The target was an archaeal toxin of the RelE/ParE family, from a type II toxin-antitoxin system, possibly a single domain of the full protein.

Target sequence: MLNNREIKVILSEEADKVYTELNEIVGQEKLKRIKSSFHQTLLRSILRIKDLLKSNPFAGNQIQKNKIPKGYIKKYEIENLWRIELANRWRLIYTINGNEVEITNFILDIFNHKNYDKIFRYKH

Starting minibinder, 67 residues: MKKEEKKRRKKIAKILKKIRKILKKAIKIAKKKIKDPEERRKIVKELEKLIRDFRTLAFSVENKKFN

Backbone model:
Amino acid sequence: MLNNREIKVILSEEADKVYTELNEIVGQEKLKRIKSSFHQTLLRSILRIKDLLKSNPFAGNQIQKNKIPKGYIKKYEIENLWRIELANRWRLIYTINGNEVEITNFILDIFNHKNYDKIFRYKH
Amino acid sequence: MKKEEKKRRKKIAKILKKIRKILKKAIKIAKKKIKDPEERRKIVKELEKLIRDFRTLAFSVENKKFN
Repeated sequence: MLNNREIKVILSEEADKVYTELNEIVGQEKLKRIKSSFHQTLLRSILRIKDLLKSNPFAGNQIQKNKIPKGYIKKYEIENLWRIELANRWRLIYTINGNEVEITNFILDIFNHKNYDKIFRYKH
Repeated sequence: MKKEEKKRRKKIAKILKKIRKILKKAIKIAKKKIKDPEERRKIVKELEKLIRDFRTLAFSVENKKFN
């Protein structure tokens, strides 16, 4: 239980760009009265995961330390890396930083399936 | 965010990163110079906590809270 610690969620610049572009696309779809789409389903899943991480920072799957791409360590000085599945085979990549009074979830990247595999699984 | 404000936030984050580098040097000195194992462990633990706090602050200064 995380009952005494404040839980924050913060977007990296890269993740914020994806989120902002997605919101712009969904906004245009709603003006055109498109009621269901790939983008709307994806946006809802991102918002659901934001709420989940605010209540349980550890809801995702932790990536083994030896499998963390070195670019994340160099760029962000992280000690851990987590992933969680979104709609449409997209992945949200985040890190957890905390102390006894506060936990911060830093969302680093939001990737489609192809981009995730390129970075994490299929380096040939 | 205005271009001028983004530059100020990046400058603050860079200063916070320099502070973390200094704290890492302090850890190296503590591991080498403090002979009492319990005192050494406590000081290193506190320095590591400060590094994590400054890293979170730098990130928060540069990026948007996801409400």

The site on the target included a strand bearing Val9 and Leu11, an adjoining pocket lined by Tyr19, Ile46, Leu47, Lys50 and Ile107, a nonpolar patch at Tyr76 and Phe106, and a polar region around Glu77, Glu79 and Asn97. The binder met it with two helices and a C-terminal loop. All structures and binding effects described here were computed, not measured. The starting design served as the initial running best.

Mutant 1, Arg20His + Asp53Ser, declined from the running best in predicted affinity. On the binder's first helix, Arg20 had formed a salt bridge with target Glu77, whereas His20 hydrogen-bonded to it and lay against it. On the second helix, the shorter Ser53 lost the hydrogen bond to target Asn99. Either edit could have been responsible.

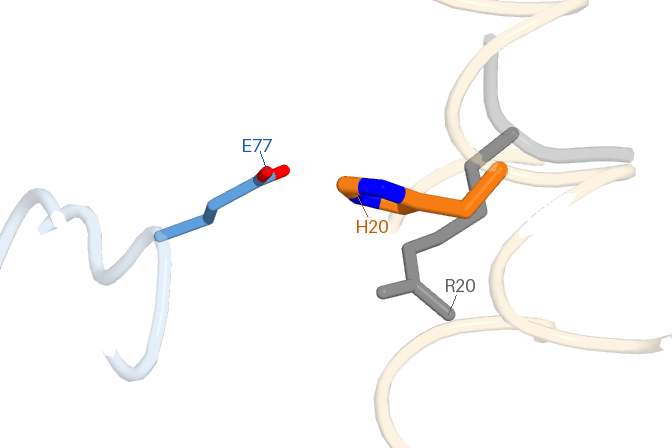
Arg20His beside target Glu77, with the old side chain in gray, the new one in orange and the target in blue. In every panel, a dashed line is a polar contact in that particular model; the text goes by what most predictions agree on, which may be fewer bonds.

Carrying Arg52Asn + Asn63Asp, mutant 2 was predicted to bind far more weakly than the running best. Binder Arg52 had rested against target Glu79, while binder Asn63 had touched target Phe106 and hydrogen-bonded to the Glu13 backbone. Aspartate's side chain cannot ordinarily donate such a bond, but no reliable bound structure emerged to test that explanation.

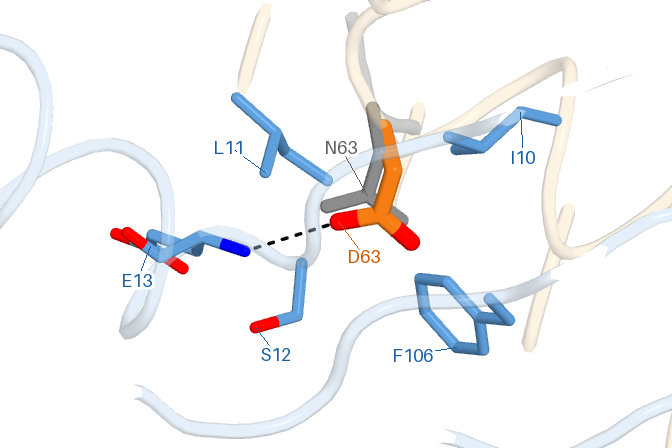
Asn63Asp with target Ile10, Leu11, Ser12, Glu13 and Phe106.

For mutant 3, modelling suggested that Arg20Glu + Arg52Glu hindered recognition of the target. Binder Glu20 put a negative charge near target Glu77, replacing the salt bridge. Binder Glu52 kept its backbone hydrogen bond to target Asn97 but no longer lay against Glu79. Repulsion from this acidic loop was a plausible cause.

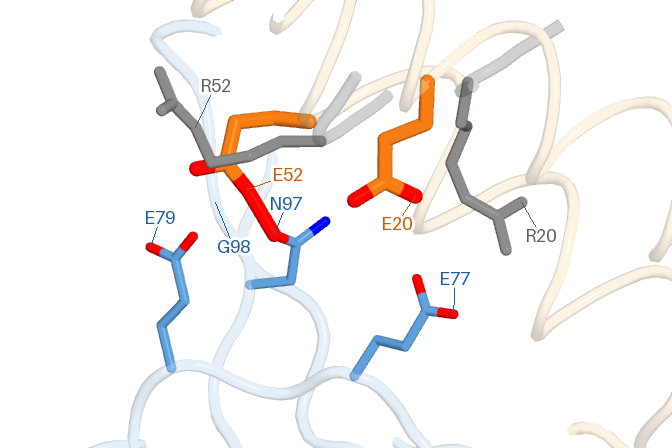
Arg20Glu + Arg52Glu with target Glu77, Glu79, Asn97 and Gly98.

In mutant 4, Lys64Tyr + Phe66Tyr in the binder's terminal loop strongly disfavored predicted binding, and the binder could not be placed with confidence. Its Lys64 had paired with target Asp16, and its Phe66 had nestled among target Val9, Leu11, Tyr19, Ile46, Leu47, Lys50 and Ile107. The edits removed a complementary charge and added a hydroxyl that this largely nonpolar pocket may not have accommodated.

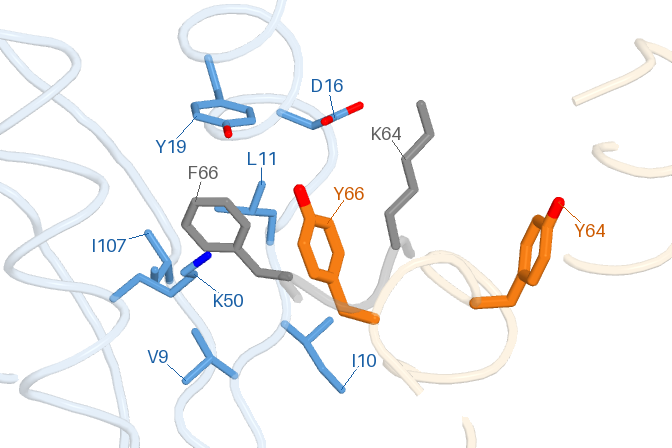
Lys64Tyr + Phe66Tyr laid onto the earlier design's pose, near target Val9, Leu11, Asp16 and Tyr19.

The computed effect of Lys65Phe + Phe66Leu, mutant 5, was reduced target engagement relative to the running best. Binder Phe65 gained packing against target Lys8 and Ile10. Binder Leu66 kept the backbone hydrogen bond with target Val9 but lost Ile46, Leu47 and Ile107, suggesting an underfilled pocket.

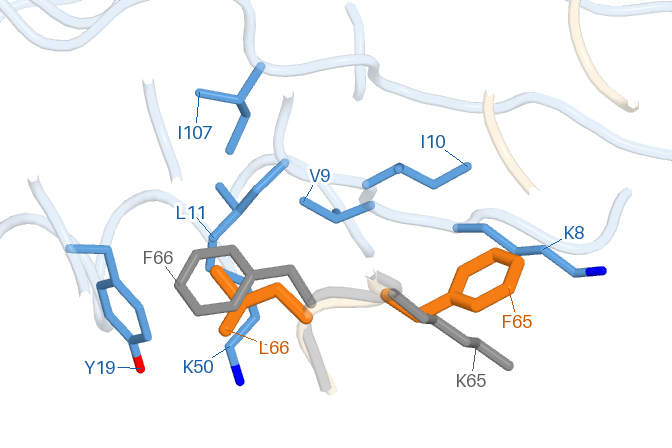
Lys65Phe + Phe66Leu with target Lys8, Val9, Ile10, Tyr19 and Ile107.

Arg20His + Phe59Leu, placed in the running best as mutant 6, shifted predicted binding unfavorably. Binder His20 only grazed target Glu77, and binder Leu59 traded target Tyr76 for Ile10 while keeping Phe106. Binder Lys10 gained a salt bridge to target Glu13, but binder Arg55 lost its bridge to target Glu79. A looser hold on the acidic loop may have contributed.

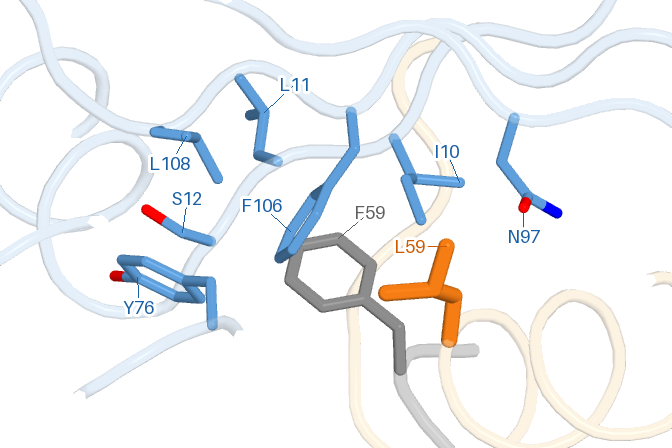
Phe59Leu with target Ile10, Tyr76, Asn97 and Phe106.

Mutant 7, Lys24Glu + Phe66Tyr, fell far below the running best in predicted affinity and gave no dependable pose. Binder Lys24 had only brushed target Glu77, though a glutamate there might have been repelled. As in mutant 4, the added hydroxyl was also a suspect.

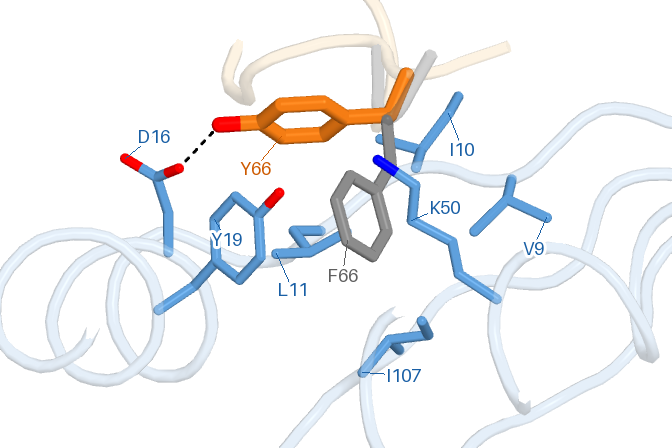
Phe66Tyr with target Val9, Leu11, Tyr19, Lys50 and Ile107.

With Asp53Ser + Phe66Met, mutant 8 formed a weaker modelled interaction than the running best. Binder Ser53 again lacked the bond to target Asn99, and the flexible Met66, like leucine, missed target Ile46, Leu47 and Ile107. The salt bridge from binder Lys64 to target Asp16 also disappeared, so both polar and nonpolar losses may have counted.

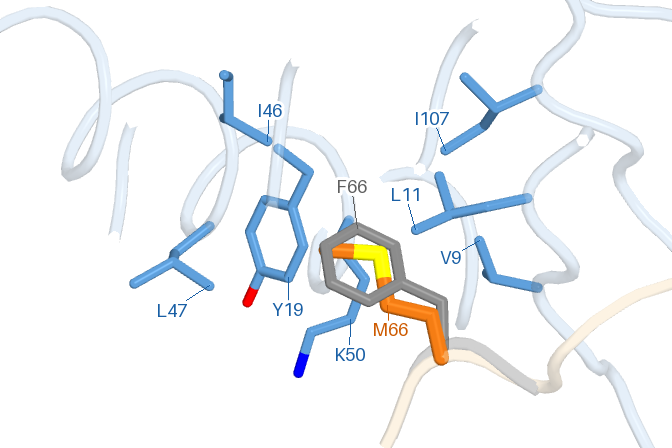
Phe66Met with target Tyr19, Ile46, Leu47 and Ile107.

Modelling of mutant 9 indicated that Arg52Tyr + Arg55Thr greatly hindered recognition. Binder Tyr52 spread over target Asn97, Gly98 and Asn99 and hydrogen-bonded to Glu102 and Thr104. Binder Thr55 touched target Asn97 but gave up the arginine's salt bridge to Glu79 and its bond to the Glu77 backbone. The new contacts, including salt bridges from binder Lys21 and Lys24, apparently could not replace the two arginines.

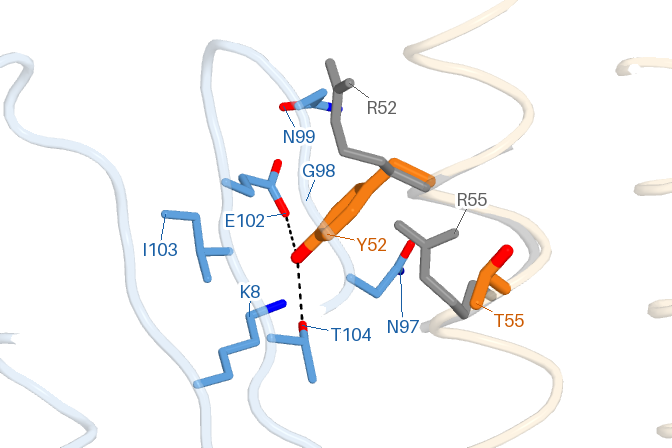
Arg52Tyr + Arg55Thr, with the old binder laid onto the new pose, near target Asn97, Gly98, Asn99, Glu102 and Thr104.

In mutant 10, Thr56Gln + Phe66Tyr heavily disfavored computed binding. Binder Thr56 had hydrogen-bonded to target Asn97, and the longer glutamine might have fitted poorly there. Without a trustworthy complex, its effect could not be separated from the tyrosine's.

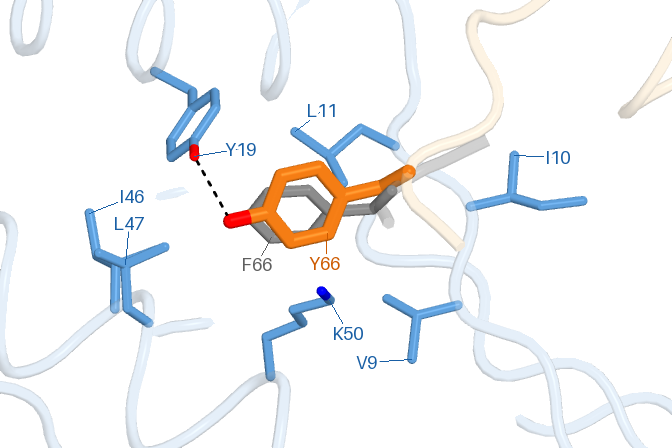
Phe66Tyr with target Val9, Tyr19, Ile46, Leu47 and Lys50.

The predicted effect of Arg55Asp + Asn63Asp, mutant 11, was sharply reduced engagement, with the binding mode unresolved. Binder Asp55 reversed a charge that had paired with target Glu79, and binder Asp63 removed a donor near target Glu13. Both plausibly clashed with the acidic surface.

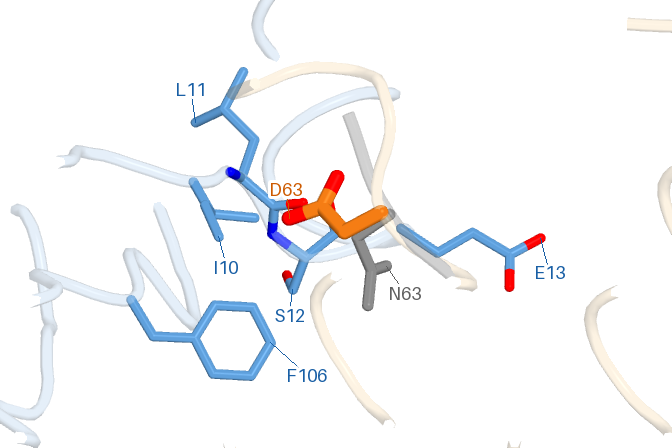
Asn63Asp laid onto the earlier design's pose, near target Leu11, Ser12, Glu13 and Phe106.

Introduced as mutant 12, Arg52Asn + Phe66Tyr moved expected binding far below the running best. No credible pose showed what became of the binder's contacts with target Glu79 or the pocket. Phe66Tyr had now accompanied a large decline with four different partners, which implicated it without isolating it.

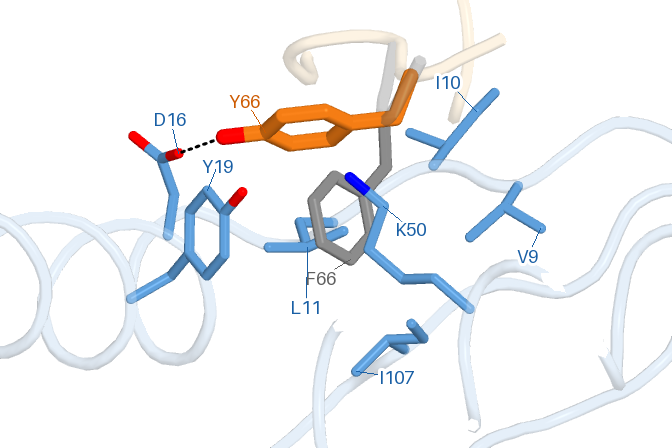
Phe66Tyr with target Val9, Leu11, Asp16, Tyr19 and Ile107.

Mutant 13, Phe59Met + Phe66Ile, showed lower predicted affinity than the running best, still the starting design. Binder Met59 kept target Phe106 but lost Tyr76. Binder Ile66 missed the same pocket residues as leucine and methionine had, again suggesting that the pocket suited a full phenyl ring.

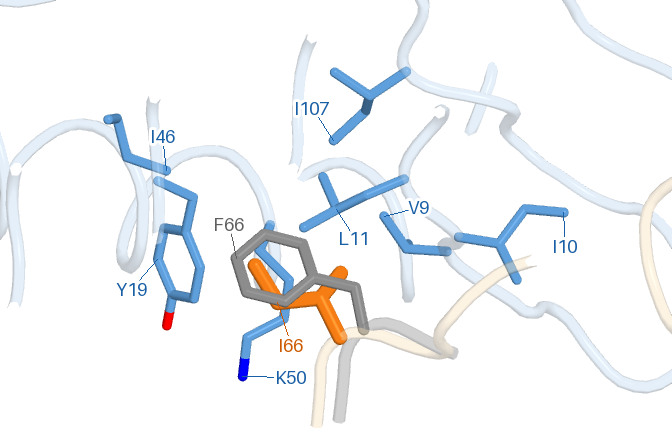
Phe66Ile with target Val9, Leu11, Tyr19, Ile46 and Ile107.

Carrying Arg20Val + Phe59Ile, mutant 14 was predicted to bind more strongly and became the running best. Binder Val20 made no lasting contact, but neighboring Lys21 took over the salt bridge to target Glu77, and binder Lys10 paired with target Glu13. Binder Ile59 sat against target Ile10 and Phe106, as leucine had in mutant 6, so those contacts alone did not explain the gain. Here, however, the salt bridges to both target Glu77 and Glu79 were present, which may have made the difference.

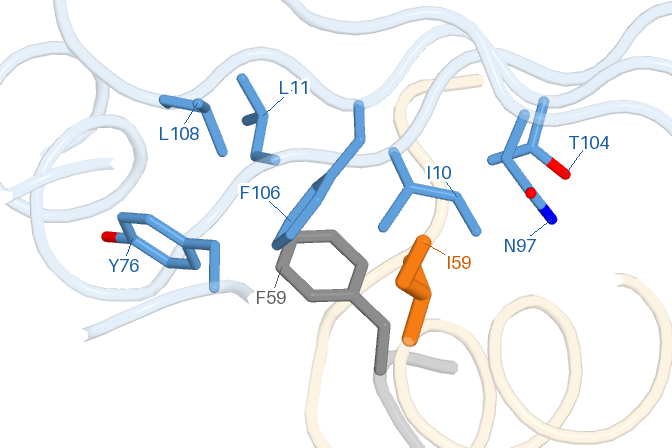
Phe59Ile with target Ile10, Tyr76, Phe106 and Leu108.

For mutant 15, the calculations suggested that Lys17Phe + Thr56Ser enhanced recognition over mutant 14, and both edits were carried forward. Binder Lys17 had scarcely reached target Lys75, whereas the new ring lay against target Tyr76 and Glu77, perhaps covering surface vacated by Phe59Ile. Binder Thr56 had bonded to target Asn97 and touched Glu102; the serine hydrogen-bonded to Glu102 instead. Binder Val20 and Lys24 also gained contacts with the acidic loop, although Lys21 lost its salt bridge. Neither edit could be credited alone.

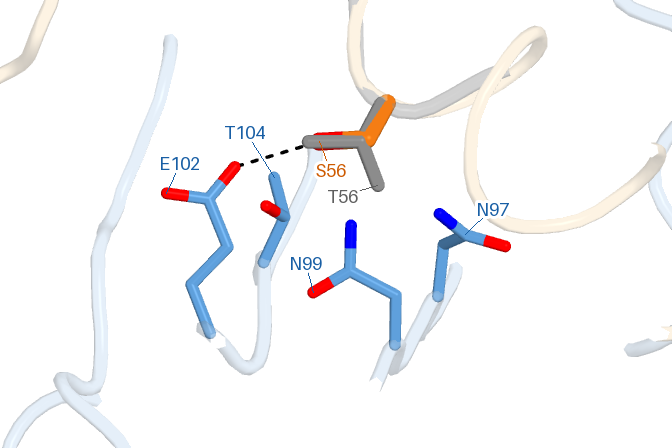
Thr56Ser with target Asn97, Asn99, Glu102 and Thr104.

In mutant 16, Asn63Gly + Lys64Arg in the terminal loop favored predicted binding over the running best, and both were kept. Binder Gly63 gave up contacts with target Glu13 and Phe106. Binder Arg64 preserved the lysine's backbone hydrogen bond with target Leu11 and salt bridge to Asp16. The contacts did not account for the improvement, though glycine may have eased the turn out of the helix.

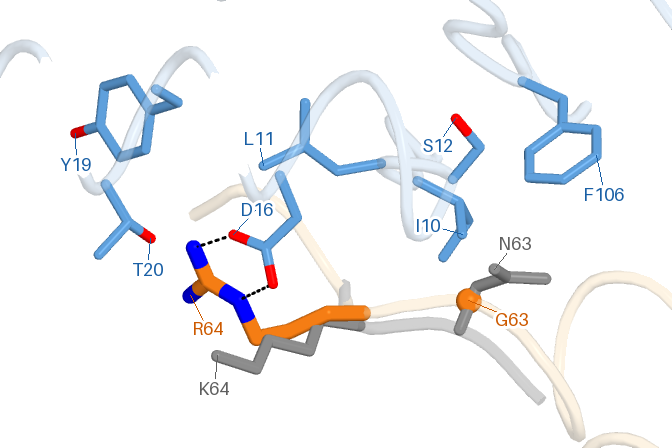
Asn63Gly + Lys64Arg with target Ile10, Leu11, Asp16 and Phe106.

The best design overall was mutant 16, carrying Lys17Phe + Arg20Val + Thr56Ser + Phe59Ile + Asn63Gly + Lys64Arg. It was predicted to bind far better than the start, with a confidently modelled interface.

Final sequence: MKKEEKKRRKKIAKILFKIVKILKKAIKIAKKKIKDPEERRKIVKELEKLIRDFRSLAISVEGRKFN

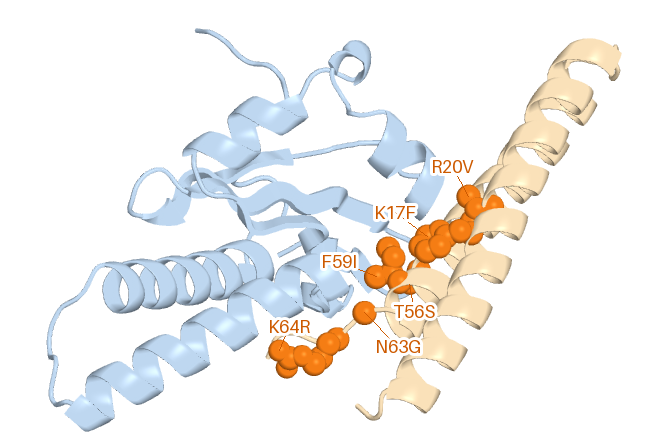
The final complex, with the target in pale blue, the binder in pale orange and side chains that differ from the start as orange spheres.

The predictions favored a binder whose terminal loop paired its backbone with target Val9 and Leu11, with phenylalanine at binder position 66 filling the pocket and a positive side chain at 64, preceded by glycine, facing target Asp16. On the helices, they favored isoleucine at 59 against target Ile10 and Phe106, an aromatic ring at 17 against target Tyr76, and a small hydroxyl side chain at 56 near target Glu102. The best design also kept Arg55 and Lys24 facing the target's acidic loop, and Arg52 and Asp53 beside target Asn99. Binder position 20 could be valine when nearby lysines supplied the charge.

Since every edit was tried in a pair, the cautions were inferences too. The predictions argued against tyrosine or aliphatic side chains at binder position 66, serine at 53, replacing the arginines at 52 and 55, and adding negative charge at 20, 24, 52, 55 or 63.